The target is the bacterial ribosome-binding ATPase YchF, represented here by what may be a single domain of it. The site consists mostly of β-strands, flanked by short helices and loops. The starting design, a 91-residue minibinder, paired its two strands with the target's and laid two helices across the adjoining surface.

Target sequence: MLGLISFLTAGEPEVRAWTIRRGTHAVDAAGAIHSDIRRGFIRAETVSYDHFREAGNMAKAKEKGWVRLEGKDYVVQDGDMLLFRFNV

Starting design: GERILFAYAMPGVPQMTLSDESDDINRVSDSDLERILDFAIEIYGLIPADDDDEDDRAIRFLARQIVRIYSRRKPARRRRVARRVRRRAAR

The two are predicted to dock like this:
């Protein structure tokens, strides 16, 4: 399905590949993973994989200004590395 | 309390659960498995196990789980994919 992207996530004991339609907002993508993340959503700290590879780690990516603080309405893009922050 | 969860968005792979109790890993195409493993091995080359940054640790956790589950593949398939990953890691 060409209009789809996949989220890879890890928990114990499993890795999941979630199928998500292009155009999905960050809060809705997070909710597909766990309802707790949707309910307690604070932000999605986001960097592209290409920028992360060049930077080497999150501290360097932040120094370069490549880490974006995205809200609920951000539309997820191919190659995004997303750190969802949420309250439980 | 405040929690984090890491997710990586990549071009389409079929929806699946990969775990010790699932056969889904055996149904992943070699090309999809290679793409998933390329991500995981790159992360291991970039983020060492003793990195204490909370964000780096969450990212590395996904990579660790991918590598762990991959080791349960049939030996012939593991050798094929591992050979390609080793060539990239040697750079």
């Amino acid at each position: 399905m060409l209009g789809l992207i996949s989220f890879l996530t890890a928990g114990e004991p499993e890795v999941r590949a979630w199928t998500i339609r292009r155009g999905t907002h960050a809060v809705d993508a997070a909710g597909a993973i766990h309802s707790d993340i949707r309910r307690g959503f604070i932000r999605a700290e986001t960097v592209s994989y290409d920028h992360f590879r060049e930077a080497g780690n999150m501290a360097k990516a932040k120094e370069k200004g490549w880490v974006r603080l995205e809200g609920k309405d951000y539309v997820v893009q191919d190659g995004d590395m997303l750190l969802f922050r949420f309250n439980v | 309390g405040e929690r984090i969860l890491f997710a990586y968005a990549m071009p389409g792979v079929p929806q699946m659960t990969l775990s010790d109790e699932s056969d889904d890993i055996n149904r992943v195409s070699d090309s999809d498995l290679e793409r998933i493993l390329d991500f995981a091995i790159e992360i291991y080359g970039l983020i060492p196990a003793d990195d204490d940054d909370e964000d780096d640790r969450a990212i590395r956790f996904l990579a660790r789980q991918i590598v762990r589950i991959y080791s349960r593949r049939k030996p012939a398939r593991r050798r094929r994919v591992a050979r390609r990953v080793r060539r990239r890691a040697a750079r």

All structures and binding effects described here were computed, and none was measured. Each mutant was made from the best design so far and compared with it. Every change named is in the binder.

## Mutant 1: A7V+A9Q+Q15Y+L18K

In the binder's first strand, A7 touched target F7 and F84, and A9 touched target F7. Loop residue Q15 hydrogen-bonded to target T19, and L18, in the second strand, paired with and packed against target V15.

This combination was predicted to weaken binding greatly. The new valine and glutamine kept their backbone hydrogen bonds, but the tyrosine moved to target M1 and L4, and the lysine lost target V15. The binder's G1 and M10 also came unpaired. Frayed strand pairing may explain the loss, though no single change can be blamed.

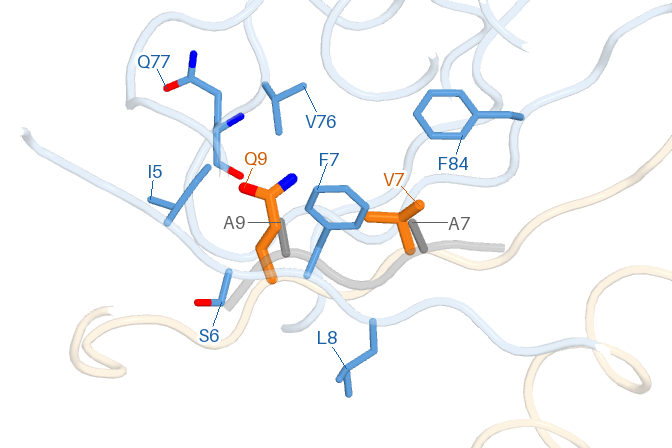
A9Q and A7V near target I5, F7 and F84, with old side chains gray, new ones orange and target residues blue. Dashes in these pictures mark polar contacts in a single prediction; only those that persist from model to model count as bonds in the text.

## Mutant 2: D56F

D56, early in the binder's third helix, lay against target M58 and hydrogen-bonded to its backbone.

Predicted affinity fell sharply. Phenylalanine still touched target M58 but could not make the hydrogen bond, and the salt bridge from binder E54 to target R85 disappeared. The small polar side chain probably located this end of the helix in a way that nonpolar contact could not.

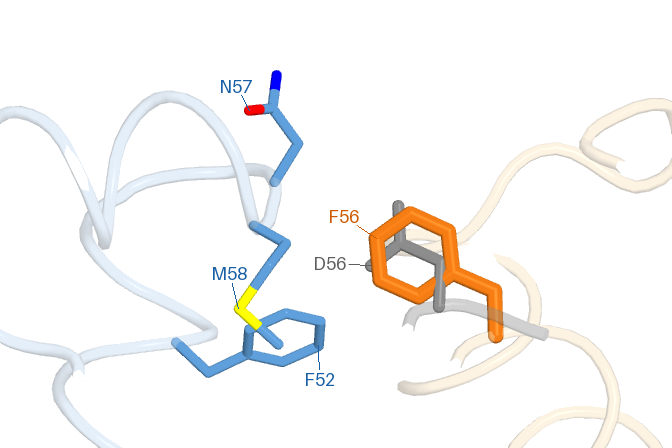
D56F beside target F52, N57 and M58.

## Mutant 3: L5Y+F6Y+Y8I+Q65K

Three changes fell in the first strand, where L5 contacted target T9, I33 and I37, F6 covered target M81, L82 and L83, and Y8 reached target Y49, G79 and M81. Q65, in the third helix, touched target A10 and hydrogen-bonded to the target's G11 backbone.

The mutant was predicted to bind much worse. Position 5 kept its partners and the lysine gained a salt bridge to target E12, but position 6 retained only target L83, and position 8 lost target Y49 and G79. Thinner packing along the strand plausibly outweighed the new charge pair.

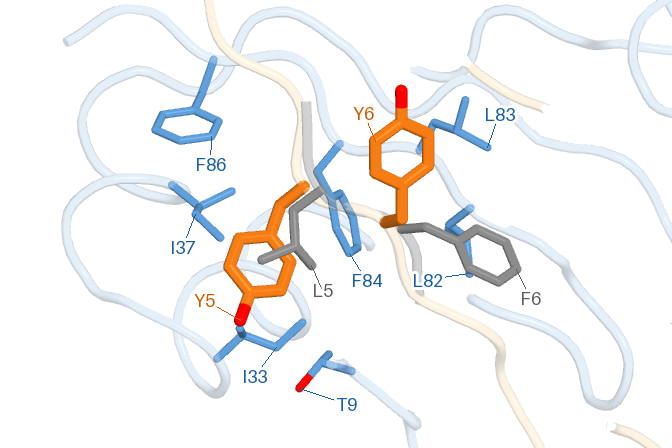
L5Y and F6Y among target I33, I37, L82, L83 and F84.

## Mutant 4: I66L

I66, in the third helix, rested on target V15.

The swap was predicted to be harmless but brought no gain, so isoleucine stayed. Leucine made the same contact, while neighboring binder Q65 slipped off target A10. This position seems to accept either shape of aliphatic side chain.

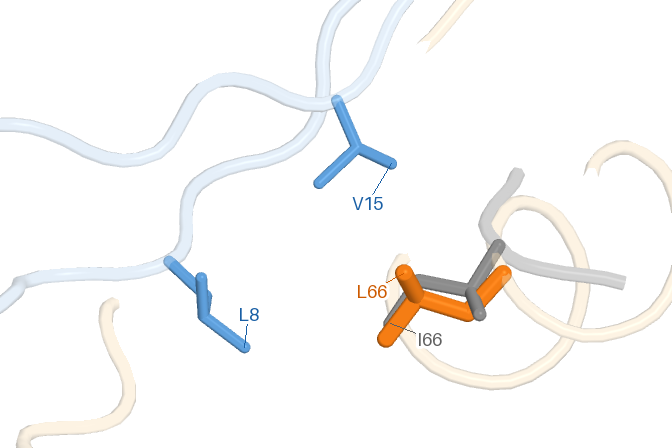
I66L with target L8 and V15.

## Mutant 5: Y8L+A9E+D53N+E54D

Binder Y8 and A9 made backbone hydrogen bonds to target L8, G79 and D80, with the tyrosine ring reaching target Y49. Farther along, loop residue D53 grazed target M58, and E54 formed a salt bridge with target R85.

Together the changes were predicted to destabilize the complex severely. No reliable binding arrangement emerged, so there were no new contacts to read. Losing the ring and placing a carboxylate in alanine's small, nonpolar niche are both possible causes.

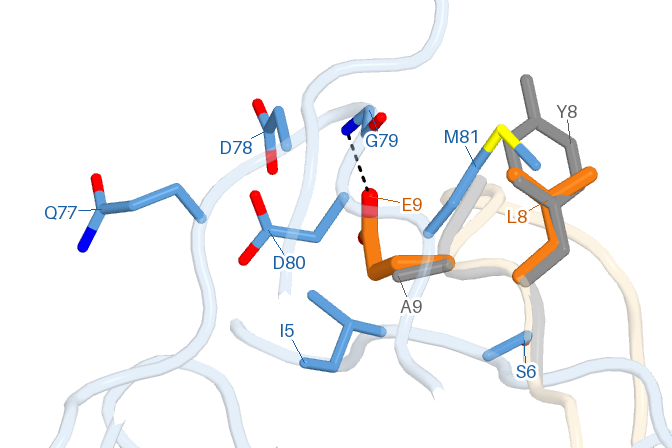
A9E and Y8L near target I5, G79, D80 and M81.

## Mutant 6: F6V+A7F+P14Q+L62H

Binder F6 lay over target residues 81 to 83, and A7 faced target F7 and F84. Loop residue P14 hardly reached the target, whereas L62, in the third helix, packed against target L8, T9, A10 and V15.

Predicted affinity dropped. The new phenylalanine added contacts with target T9, A29, I33 and L82, but valine only brushed the surface, and histidine held only target A10. Glutamine remained peripheral. The extra packing at 7 apparently did not repay the losses at 6 and 62.

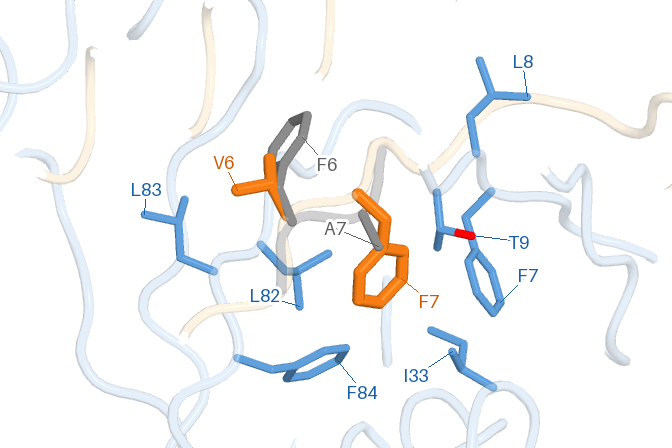
A7F and F6V among target F7, I33, L82, L83 and F84.

## Mutant 7: Q65L

Binder Q65 sat against target A10, with its amide hydrogen-bonded to the backbone of target G11.

Leucine was predicted to strengthen binding, and this mutant became the best design so far. It packed on target P13, E14 and V15, although the glutamine's hydrogen bond and some contacts from binder F61, R68 and I69 were lost. Covering the nonpolar surface around target V15 was probably worth more than those interactions, and leucine also suits a helix well.

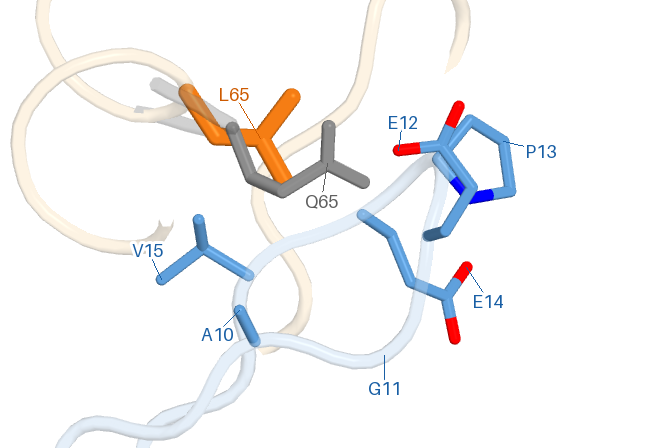
Q65L beside target A10, G11, P13, E14 and V15.

## Mutant 8: R78Y

R78, in the binder's fourth helix, had no consistent contact with the target.

The change was predicted to be very harmful. Tyrosine made no steady contact either, yet the first strand shifted, with binder L5 losing target I33 and binder F6 losing target L82. Local contacts do not explain this, and an effect on the binder's own fold is only a guess.

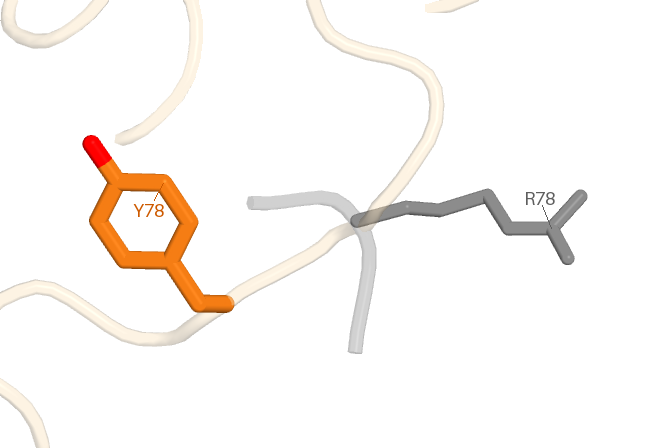
R78Y, with the old binder laid onto the new pose and no target residue close enough to draw.

## Mutant 9: E2I+F6W+G12W+I36T

Binder E2 touched target I42 and formed a salt bridge with target R43, while F6 covered target residues 81 to 83. Loop residue G12 paired its backbone with target L4, and I36, in the second helix, contacted target L8.

Binding was predicted to weaken drastically, and the binder could not be placed with confidence. Two bulky tryptophans, one replacing a loop glycine, may have obstructed strand pairing, but their effects cannot be separated from the lost charge pair and hydrophobic contact.

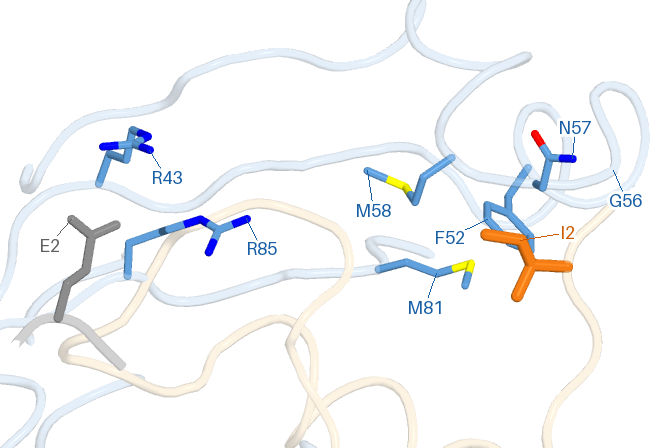
E2I, with the variant laid onto the earlier design's pose, near target R43, M58 and R85.

## Mutant 10: L18P

L18 tied the binder's second strand to target V15 through both backbone and side chain.

With proline, the design was predicted to bind worse. The residue left target V15 and only skimmed target T19. Proline has no amide hydrogen to offer a neighboring strand. The lysine in mutant 1 also lost this contact, so the position probably needs a hydrophobic side chain as well as a backbone able to pair.

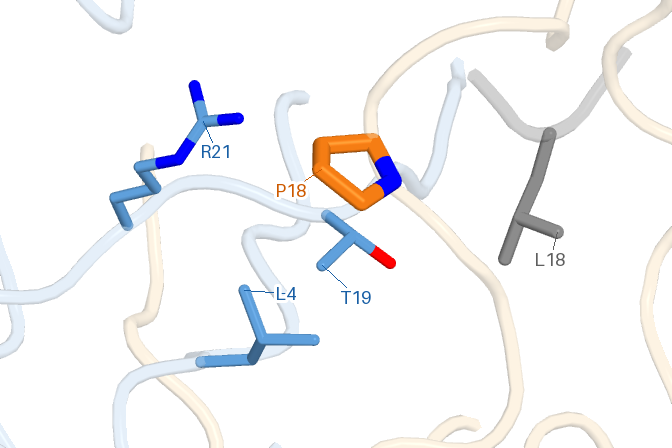
L18P, with the old binder laid onto the new pose, near target L4, T19 and R21.

## Mutant 11: P11R

P11, at the end of the binder's first strand, leaned on target D78.

Predicted affinity was essentially unchanged, and proline was retained. Arginine formed both a backbone hydrogen bond and a salt bridge with target D78. At the rim of an interface, such gains may merely offset the cost of displacing water and giving up proline's rigidity.

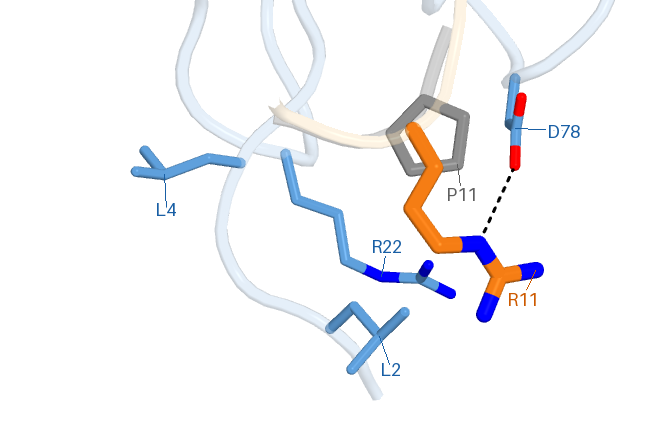
P11R near target L4, R22 and D78.

## Mutant 12: E42V

E42, in the binder's second helix, packed against target Y49 and R53.

The change was predicted to destabilize the complex. Valine touched the same two residues, while binder Y8 and A9 lost packing on target L8 and D80, respectively. A tyrosine hydroxyl and an arginine may prefer a neighbor with a polar group, which valine lacks.

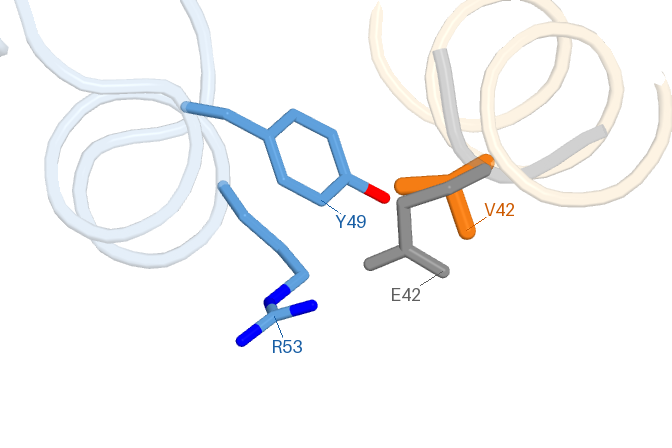
E42V against target Y49 and R53.

## Mutant 13: F6P

Binder F6 sat midway along the first strand, its ring on target M81, L82 and L83.

Predicted affinity plunged, and no dependable model of the complex remained. Proline removes the ring and distorts a strand, so it likely disrupted both the packing and the backbone pairing on either side.

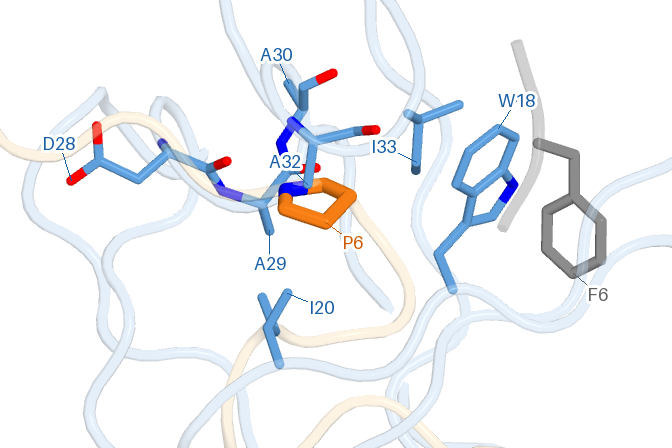
F6P, with the variant laid onto the earlier design's pose, near target W18, I20, A29 and I33.

## Mutant 14: D56W

Binder D56 now touched target N57 and M58, and still hydrogen-bonded to the M58 backbone.

Tryptophan was predicted to weaken binding substantially. It abandoned both residues for target L83, and packing along the binder's first strand rearranged. As with phenylalanine, an aromatic ring seems a poor substitute for the aspartate's short polar anchor.

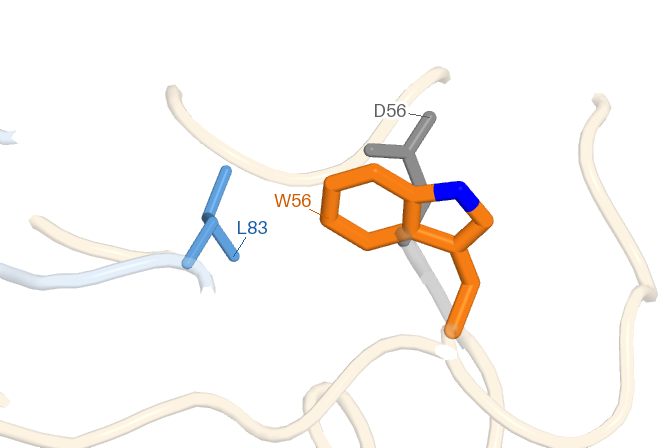
D56W beside target L83, with the old binder laid onto the new pose.

## Mutant 15: A7L+M10S+Q15S+I59M

In the binder, A7 faced target F7 and F84, M10 packed on target L8, and Q15 hydrogen-bonded to target T19. I59, in the third helix, sat among target F52, M58 and M81.

This set was predicted to be highly harmful. The serine at 15 added hydrogen bonds to target T19, but position 7 traded target F84 for L82, position 10 lost target L8, and position 59 lost target M58. Binder residues 1 to 3 also shed contacts. Leucine may have crowded the paired strands, although no mutant tested it alone.

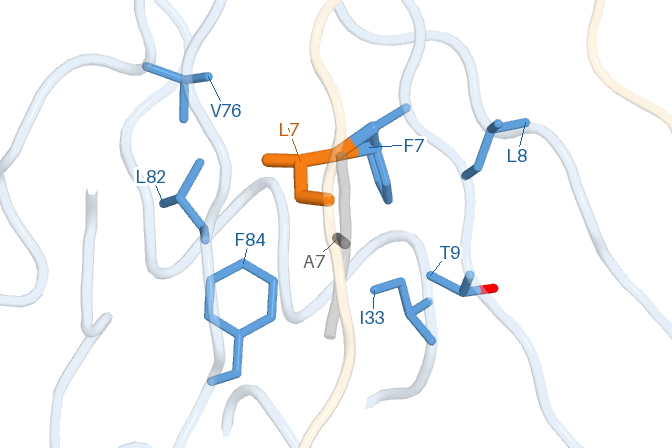
A7L among target F7, I33, L82 and F84.

## Mutant 16: T17L

T17, in the binder's second strand, contacted target E14.

Predicted affinity declined. Leucine kept that contact and added target R16, so lost packing does not account for the result. Threonine's β-branching favors a strand, and its hydroxyl may be more comfortable between these two charged residues.

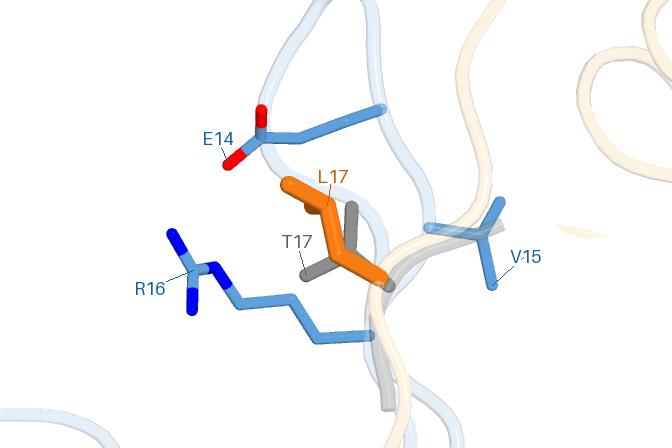
T17L beside target E14, V15 and R16.

## Mutant 17: F6Y

This time only a hydroxyl was added to binder F6, the ring covering target M81, L82 and L83.

The mutant was predicted to bind far worse. Tyrosine lost target L82, binder Y8 lost its packing on target L8, and the salt bridge from binder E54 to target R85 broke. The site appears too snug and nonpolar for a hydroxyl, which suggests that this change also contributed to the outcome of mutant 3.

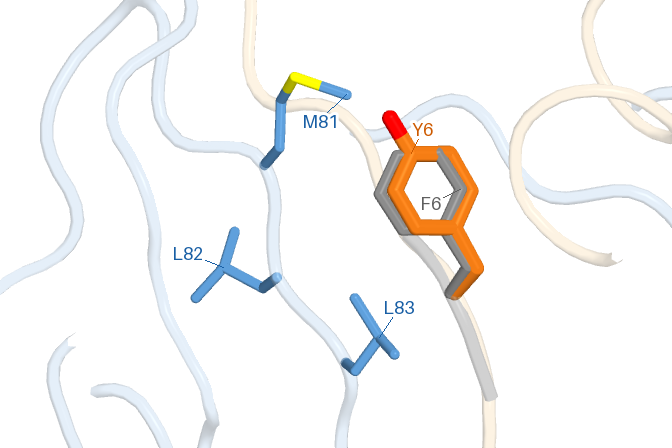
F6Y against target M81, L82 and L83.

## Mutant 18: A40G+E42T+Y70F+R77L

Of these binder residues, only E42 had steady target contacts, with Y49 and R53. A40, Y70 and R77 lay in the second, third and fourth helices, respectively.

The combination was predicted to stabilize the complex and was carried forward. Threonine kept both contacts and hydrogen-bonded to target Y49, as did binder D38. The other three positions still made no steady contact. Threonine resembles valine in shape but carries a hydroxyl, which fits a polar preference here. Still, it was never tested alone, and the other changes may have acted through the binder's fold.

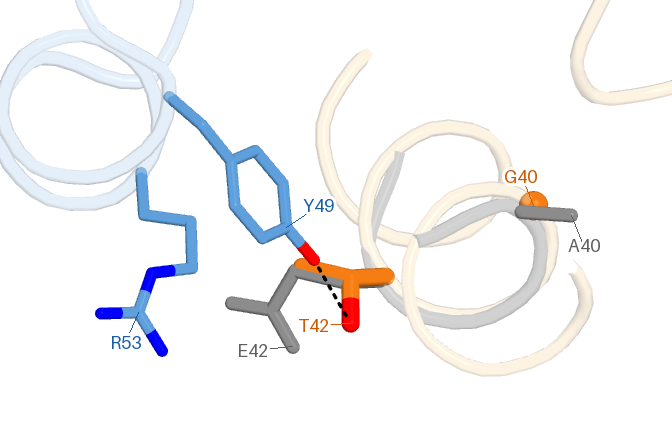
E42T and A40G near target Y49 and R53.

## What the target wants

The best design overall was mutant 18, carrying A40G+E42T+Q65L+Y70F+R77L, and it was predicted to bind much better than the starting design, with a confidently modelled interface.

Final design: GERILFAYAMPGVPQMTLSDESDDINRVSDSDLERILDFGITIYGLIPADDDDEDDRAIRFLARLIVRIFSRRKPALRRRVARRVRRRAAR

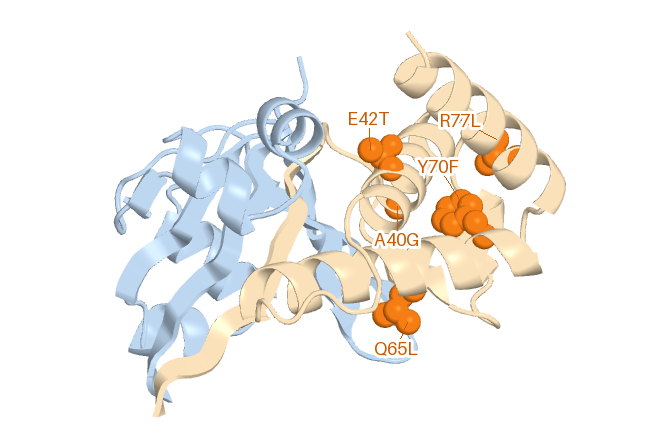
The final complex, with the target pale blue, the binder pale orange and side chains that differ from the start as orange spheres.

The predictions favor a binder built on strand pairing, with residues 1 to 10 running along the target's strands and residues 16 to 18 pairing with target V15 and A17. Binder position 6 wants phenylalanine against target residues 81 to 83, position 17 prefers threonine to leucine, and position 18 is best left as leucine. Alanines at 7 and 9 and tyrosine at 8 look safest, though they were only changed in combinations.

On the binder's helices, the predictions favor hydrophobic cover for target A10 and V15, with leucine at 65, probably leucine at 62, and isoleucine or leucine at 66. Polar groups seem to belong at 56, where aspartate meets the backbone of target M58, and at 42, beside target Y49 and R53.

The changes to avoid are proline at 6 or 18, a ring hydroxyl at 6, aromatics at 56, valine at 42 and tyrosine at 78, even though that position lies off the interface. An added salt bridge or a larger side chain was not in itself enough to raise predicted affinity.